# Tuning a nanobody against a 2Fe-2S ferredoxin

The surface this nanobody covers is an acidic patch of helices and loops, with several glutamates and aspartates, an exposed stretch of backbone and a histidine on a neighbouring loop. It belongs to a 2Fe-2S ferredoxin from Myxococcota.

Target sequence: MAIVRFKGYGETEVPVGSSILQAAQKIDAPEGYACGGVCACSTCHVYVTKGAELLRGQEEDEEDILDKAFDVRHNSRLGCQSTIEKDGEIEVEITRESLEAFENEHPEHRGKYTKRPVPNAESR

Starting nanobody: EVQLVESGGGVVQPGGSLRLSCAASGFTLSKKEMYWYRQAAGIERELIASINRIGVPWYVDSVKGRFTISRDNSENTMYLQMNSLRAEDTGLYYCAKLVSAMRIFPPMPGTEFYWGQGTLVTVSS

The predicted pose of the binder on its target:
């Protein structure tokens, strides 16, 4: 089991083999997934601020998609490709790009994420 | 065969500048993540800078604002411009490339790299 914290949106515990995107969906954190999590777009773009070593290494397909993402940093990952391989604690920041993509693709979910009592929740 | 050759080291006074070069062969340096490490006497190698596939640099805090990583894809060469040099910058400087196609950043202890032979930088009055 690994703990995944989404800065501003809460945390959850998920089994090894889960992706960061799956952890976001478990707690209704607004990580985008316009391509359905098949590594075809950058809308699940997150920053991994702690626990990167617990995740599957980045393969070239993920890096090719990230080359086109907005505001890429050295800790950028695609949440759908970030499979948890080890127990531990992971901390993640949902990018502005991912949040905006989520809200554009899932207007029926708007407002659900503002119901979470999170001190630093971003405006949408 | 992957080879990395560093050059441009030398003796310089505090406050001086040097530009290090890393000539690559056996692979195309463009669109590859590349790294600079340094090693002071009696200390393990320290990651000081990297440049990712799309040219975004990273620096350890002790060199940020003083060092600039760059590359010239036409010459298959990476550079480290070192300004405002200090005595604690003295050491052997290495460029590096990951052996594995899989990436974790920052690199974990035990990560396998292709290394150059290093170029010596001495900062003394």
């Amino acid at each position: 089991m690994a703990i995944v914290r989404f800065k501003g949106y809460g945390e959850t515990e998920v089994p090894v083999g889960s992706s960061i995107l799956q952890a976001a969906q478990k707690i209704d954190a607004p990580e985008g997934y316009a391509c359905g999590g098949v590594c075809a777009c950058s809308t699940c773009h997150v920053y991994v601020t702690k626990g990167a070593e617990l995740l599957r290494g980045q393969e070239e397909d993920e890096e090719d998609i990230l080359d086109k993402a907005f505001d890429v940093r050295h800790n950028s990952r695609l949440g759908c490709q970030s499979t948890i391989e080890k127990d531990g604690e992971i901390e993640v920041e949902i990018t502005r790009e991912s949040l905006e993509a989520f809200e554009n693709e899932h207007p029926e979910h708007r407002g659900k994420y503002t119901k979470r009592p999170v001190p630093n929740a971003e405006s949408r | 065969e992957v080879q990395l050759v560093e050059s441009g080291g030398g003796v310089v006074q505090p406050g001086g500048s040097l530009r290090l070069s890393c000539a690559a062969s056996g692979f195309t340096l463009s669109k590859k993540e590349m790294y600079w490490y340094r090693q002071a006497a009696g200390i393990e190698r320290e990651l000081i800078a990297s440049i990712n596939r799309i040219g975004v640099p990273w620096y350890v805090d002790s060199v940020k604002g003083r060092f600039t990583i760059s590359r010239d894809n036409s010459e298959n060469t990476m550079y480290l411009q070192m300004n405002s040099l200090r005595a604690e910058d003295t050491g052997l400087y290495y460029c590096a490339k990951l052996v594995s196609a899989m990436r974790i950043f920052p690199p974990m202890p035990g990560t396998e790299f292709y290394w150059g032979q290093g170029t010596l930088v001495t900062v003394s009055s």

All structures and binding effects here are inferred by computation, and none is an experimental observation. Residues are numbered sequentially along each chain, without an antibody numbering scheme. Each candidate is built on the reference, meaning the best design so far, and compared with it.

## 1. I104P+F105R

In the nanobody's CDR3, Ile104 rests against target Gly57 and Phe105 against target His74. The predicted consequence of I104P+F105R is greatly weakened binding.

No reliable binding geometry emerges. Proline may distort the loop, and arginine may be a poor substitute for a ring beside the histidine, but the two effects cannot be separated. The starting design remains the reference.

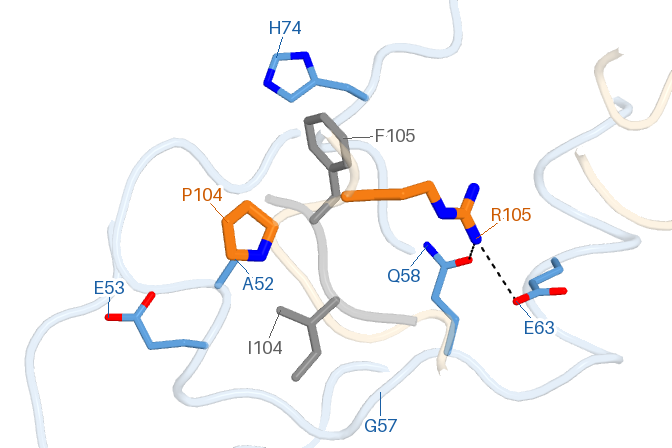
I104P+F105R near target Gly57 and His74, with old side chains in gray, new ones in orange and target residues in blue. These views use one predicted model apiece and draw its polar contacts as dashes; only those that persist from model to model count as bonds in the text.

## 2. R103Y

Arg103 in CDR3 hydrogen-bonds to target Gln58, including a backbone-to-backbone bond, and to the backbone of target His74. It also lies against target Gln58 and Glu63. Against the reference, the R103Y variant loses heavily on predicted affinity.

The variant cannot be placed with confidence. Tyrosine probably cannot reproduce the hydrogen bonds of a long, flexible arginine, and it brings no positive charge to this acidic surface.

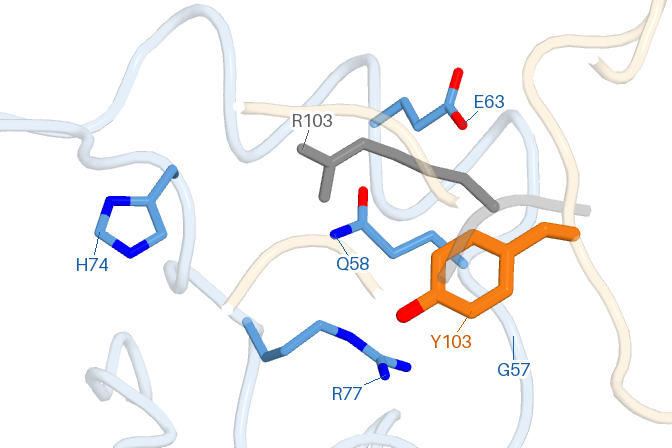
R103Y with target Gln58, Glu63 and His74.

## 3. W58I

The nanobody's Trp58, in CDR2, leans on target His74. Versus the reference, the W58I variant is expected to be much the weaker binder.

There is no dependable model of the new contacts. A plausible reading is that the histidine needs the broad face of the indole, which a small branched side chain cannot supply.

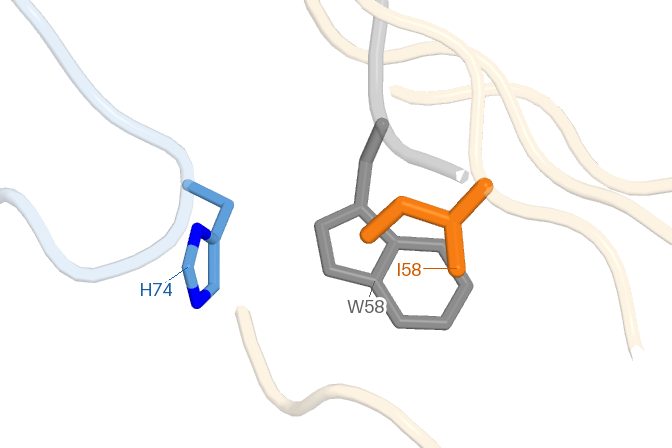
W58I beside target His74.

## 4. R103Q

Glutamine replaces the CDR3 arginine that links target Gln58 to the His74 backbone. The computed consequence of R103Q is a large loss of binding.

The complex has no well-defined arrangement. Glutamine can still donate hydrogen bonds, but it is shorter and neutral, which suggests that polarity alone is insufficient here.

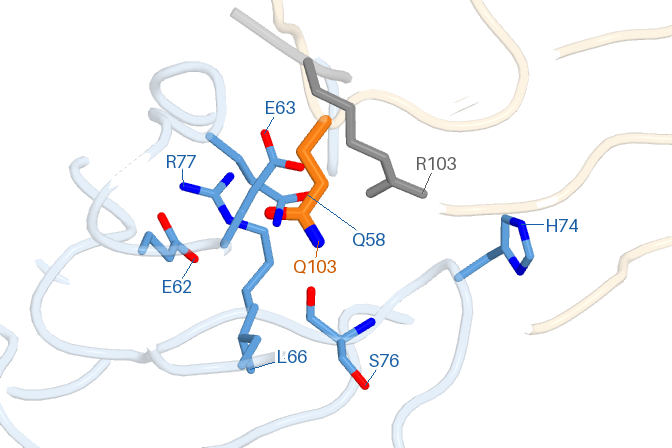
R103Q laid onto the earlier design's pose, with target Gln58, Glu63 and His74.

## 5. M102K+R103Y

Met102 in CDR3 touches target Gly57 and Glu59, while its neighbour Arg103 bonds to target Gln58 and His74. Against the reference, M102K+R103Y falls far behind on modelled affinity.

No trustworthy contacts can be read. Since R103Y alone does similar damage, losing the arginine is a sufficient explanation. All we learn about the lysine is that it does not rescue the pair.

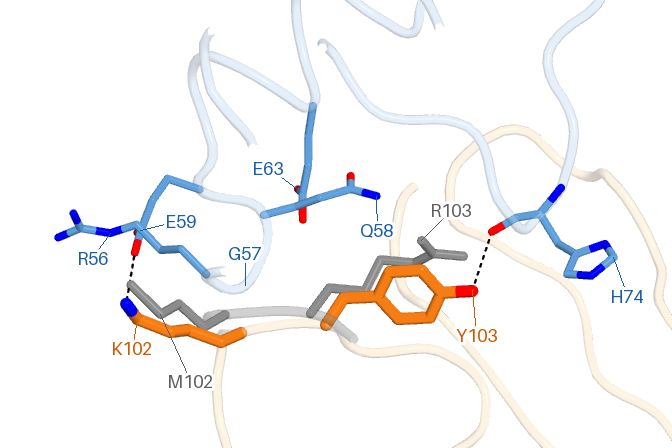
M102K+R103Y with target Gly57, Gln58, Glu59 and His74.

## 6. R103W

This mutation puts the largest aromatic side chain where nanobody Arg103 meets target Gln58, Glu63 and His74. The R103W variant is predicted to bind far more weakly than the reference.

Its position on the target is unresolved. Extra surface apparently cannot make up for the charge and hydrogen-bonding geometry of a guanidinium group.

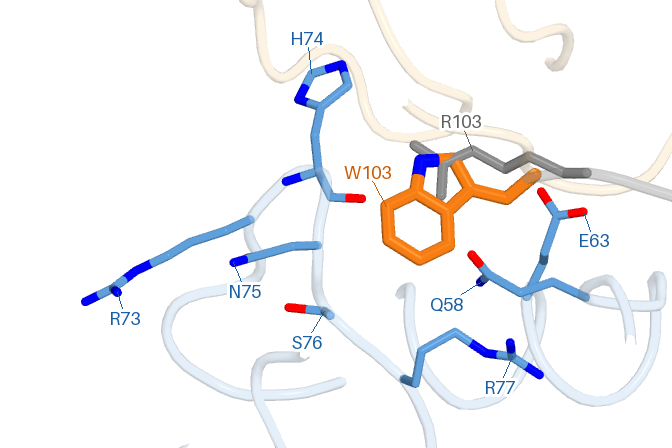
R103W superimposed on the earlier design's pose, near target Gln58, Glu63 and His74.

## 7. R103N

Here a short amide replaces nanobody Arg103, the hydrogen-bond partner of target Gln58 and His74. The modelled consequence of R103N is sharply weakened binding.

Again, no convincing complex forms. With two aromatics and two amides all faring badly, the likely requirement is arginine's combination of reach, charge and hydrogen-bond donors.

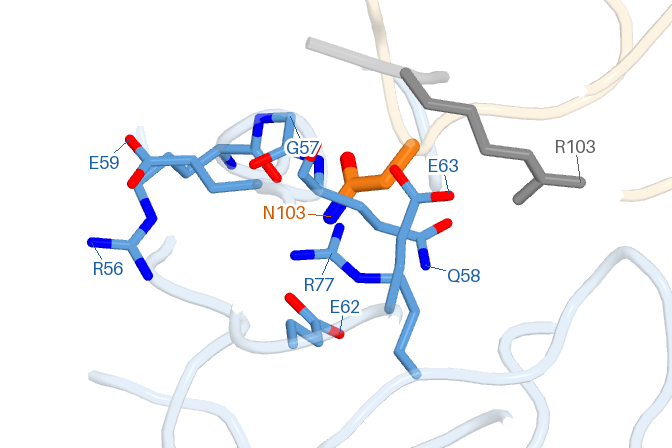
R103N laid onto the earlier design's pose, with target Gln58, Glu59 and Glu63.

## 8. R53Y

Arg53 in CDR2 lies against target Glu63 and forms salt bridges with Glu63, Asp64 and Asp67. Against the reference, still the starting design, R53Y loses by a wide margin on computed affinity.

The tyrosine's contacts are too uncertain to describe. A neutral ring cannot form those salt bridges, so the loop probably loses its electrostatic hold on the acidic helix.

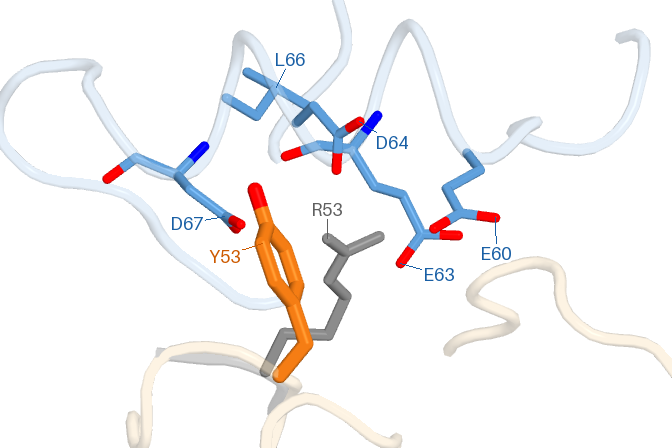
R53Y overlaid on the earlier design's pose, facing target Glu63, Asp64 and Asp67.

## 9. M102K+M108P

Both mutations remove CDR3 methionines: Met102 sits against target Gly57 and Glu59, and Met108 against target Glu53. Versus the reference, M102K+M108P is predicted to be the stronger binder, and both mutations are carried forward.

Lys102 keeps the methionine's packing and adds a salt bridge to target Glu59, while Pro108 makes no lasting contact with the target. Lysine plausibly suits the site because it offers a similar hydrocarbon stalk with a charged tip. Proline might also help by stiffening the loop, and neither mutation is tested alone, so the credit stays with the pair.

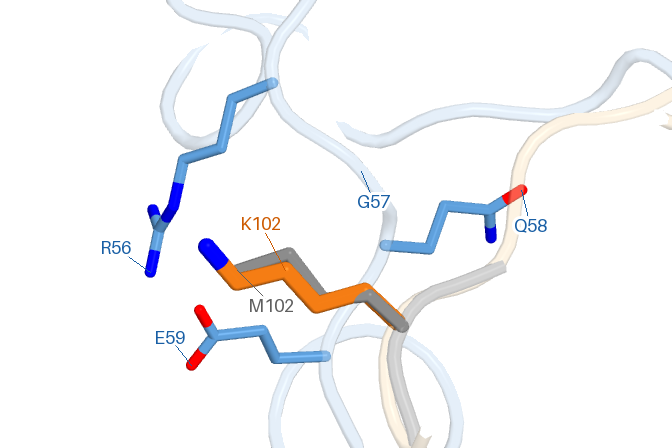
M102K with target Gly57, Gln58 and Glu59.

## 10. A101K

Ala101 in CDR3 only grazes target Gln58, Glu59 and Glu63. The predicted consequence of A101K is strengthened binding, so it joins M102K+M108P in the reference.

Lys101 has the same marginal contact with those residues, so direct contacts do not explain the gain. Longer-range attraction to the acidic patch is one possibility.

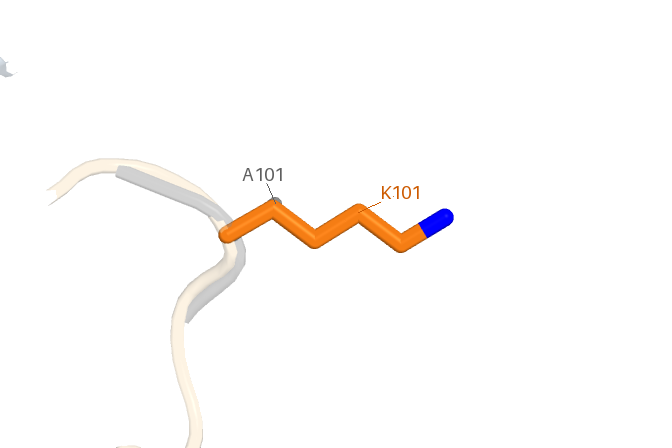
A101K, with no target residue close enough to be drawn.

## 11. F105K

Lysine replaces the CDR3 ring of Phe105, which rests on target His74. Against the updated reference, the F105K variant loses badly on predicted affinity.

The model finds no secure placement. The likely cost is the lost aromatic packing against the histidine. Even on an acidic target, the value of a positive charge seems to depend on what it displaces.

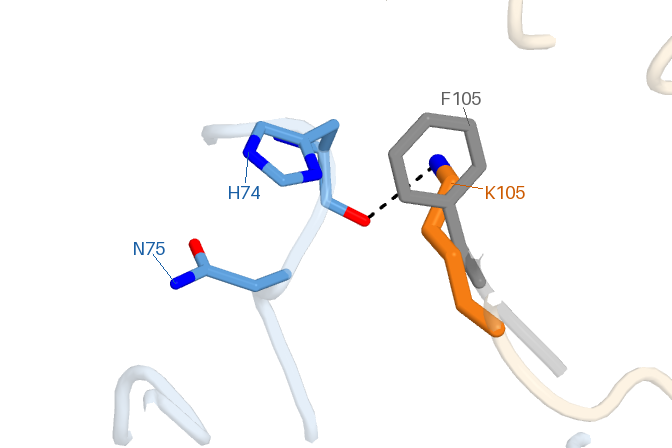
F105K beside target His74 and Asn75.

## 12. F105Q

The same nanobody phenylalanine, a partner of target His74, now becomes a neutral amide. Versus the reference, F105Q is expected to be a far weaker binder.

Its binding geometry is also uncertain. Because glutamine fares poorly as well as lysine, the missing hydrophobic ring is a better explanation than unwanted charge.

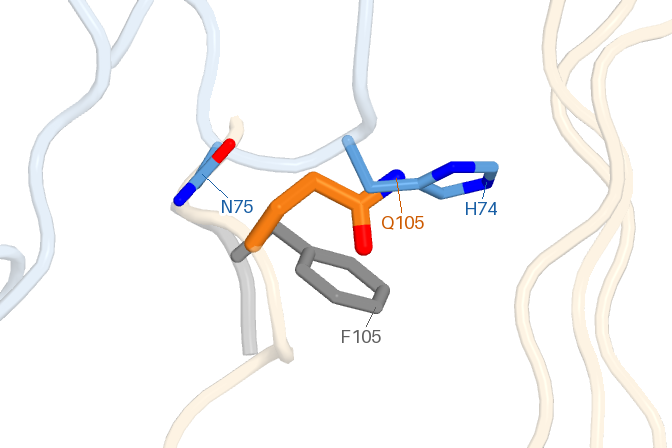
F105Q laid onto the earlier design's pose, beside target His74 and Asn75.

## 13. W58Q+I104V

In the reference, nanobody Trp58 contacts target His74, and nanobody Ile104 fits against target Ala52 and Gly57. The computed consequence of W58Q+I104V is much weaker binding.

No reliable interface is available to inspect. Removing the indole could account for the result, as W58I suggests, but trimming isoleucine to valine may loosen the packing too.

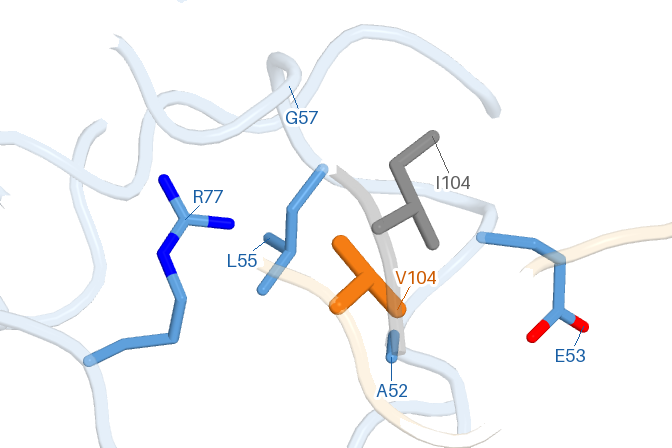
I104V superimposed on the earlier design's pose, near target Ala52 and Gly57.

## 14. R53Y

This mutation now enters a nanobody carrying A101K+M102K+M108P. Its Arg53 forms salt bridges with target Glu63, Asp64 and Asp67 and lies against Glu63 and Asp67. Against the reference, R53Y loses on modelled affinity and is not kept.

This time the contacts can be read. Tyr53 hydrogen-bonds to target Gln58 and touches target Glu63 and Leu66. Elsewhere, nanobody Lys31 gains a salt bridge to target Asp67, and nanobody Ile104 gains contact with target Glu53. These apparently fall short of replacing the arginine's salt bridges. The setback is milder than in candidate 8, perhaps because the altered CDR3 helps hold the complex together.

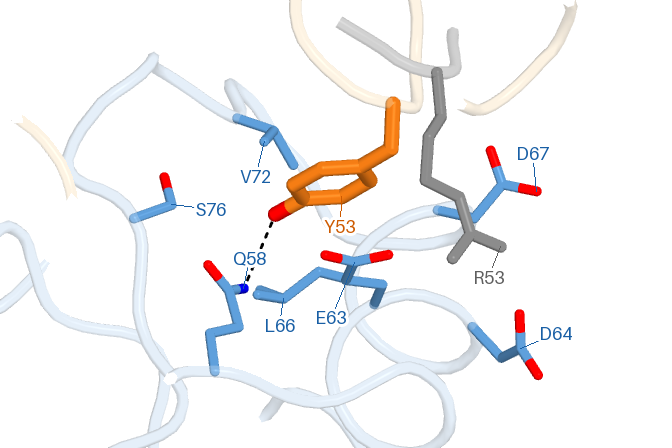
R53Y with target Gln58, Glu63, Leu66 and Asp67.

## 15. N52L

Asn52 in CDR2 sits against target His74. Versus the reference, the N52L variant is predicted to be the stronger binder, and the mutation is kept.

Leu52 contacts the same histidine, and neighbouring Arg53 gains a salt bridge to target Glu60. Leucine may give the histidine ring a better nonpolar surface, or it may shift CDR2 so that the arginine reaches more of the acidic helix.

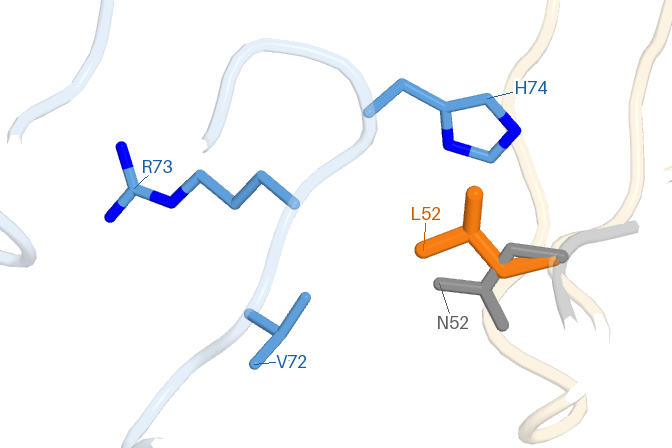
N52L with target Val72, Arg73 and His74.

## The resulting design and what the target wants

The best design in the series is candidate 15, N52L+A101K+M102K+M108P. It ranks far above the start in predicted binding, and its interface is modelled with confidence.

Final nanobody: EVQLVESGGGVVQPGGSLRLSCAASGFTLSKKEMYWYRQAAGIERELIASILRIGVPWYVDSVKGRFTISRDNSENTMYLQMNSLRAEDTGLYYCAKLVSKKRIFPPPPGTEFYWGQGTLVTVSS

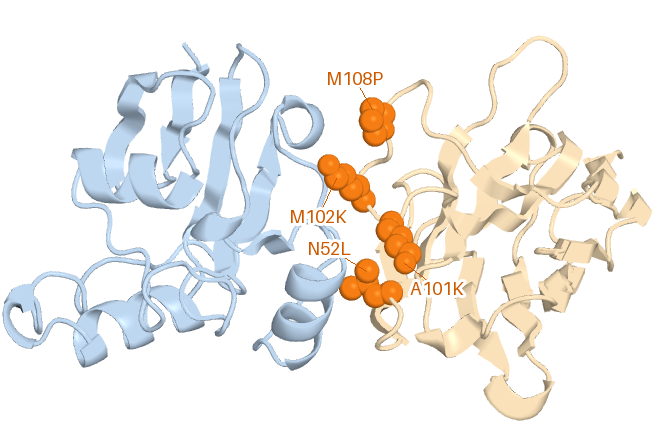
The whole final complex, with the target in pale blue, the nanobody in pale orange and side chains that differ from the start as orange spheres.

The predictions favor two arginine anchors on the binder. Arg53 pairs with target Glu60, Glu63, Asp64 and Asp67, while Arg103 hydrogen-bonds to target Gln58 and the His74 backbone.

They also favor a largely nonpolar enclosure for target His74, built from the binder's aromatic Trp58 and Phe105 and aliphatic Leu52, with Ser50 supplying a hydrogen bond. Binder Ile54 adds packing against target Asp67 and Val72, and binder Ile104 against target Ala52 and Gly57, although neither isoleucine is tested on its own.

Around that core, the preferred CDR3 has Lys101 near the acidic surface and the combination of Pro108 with Lys102, which pairs with target Glu59. The changes to avoid, according to these predictions, are neutral replacements for either anchor arginine and loss of the rings at binder positions 58 and 105. Extra positive charge looks useful only where it leaves that core intact.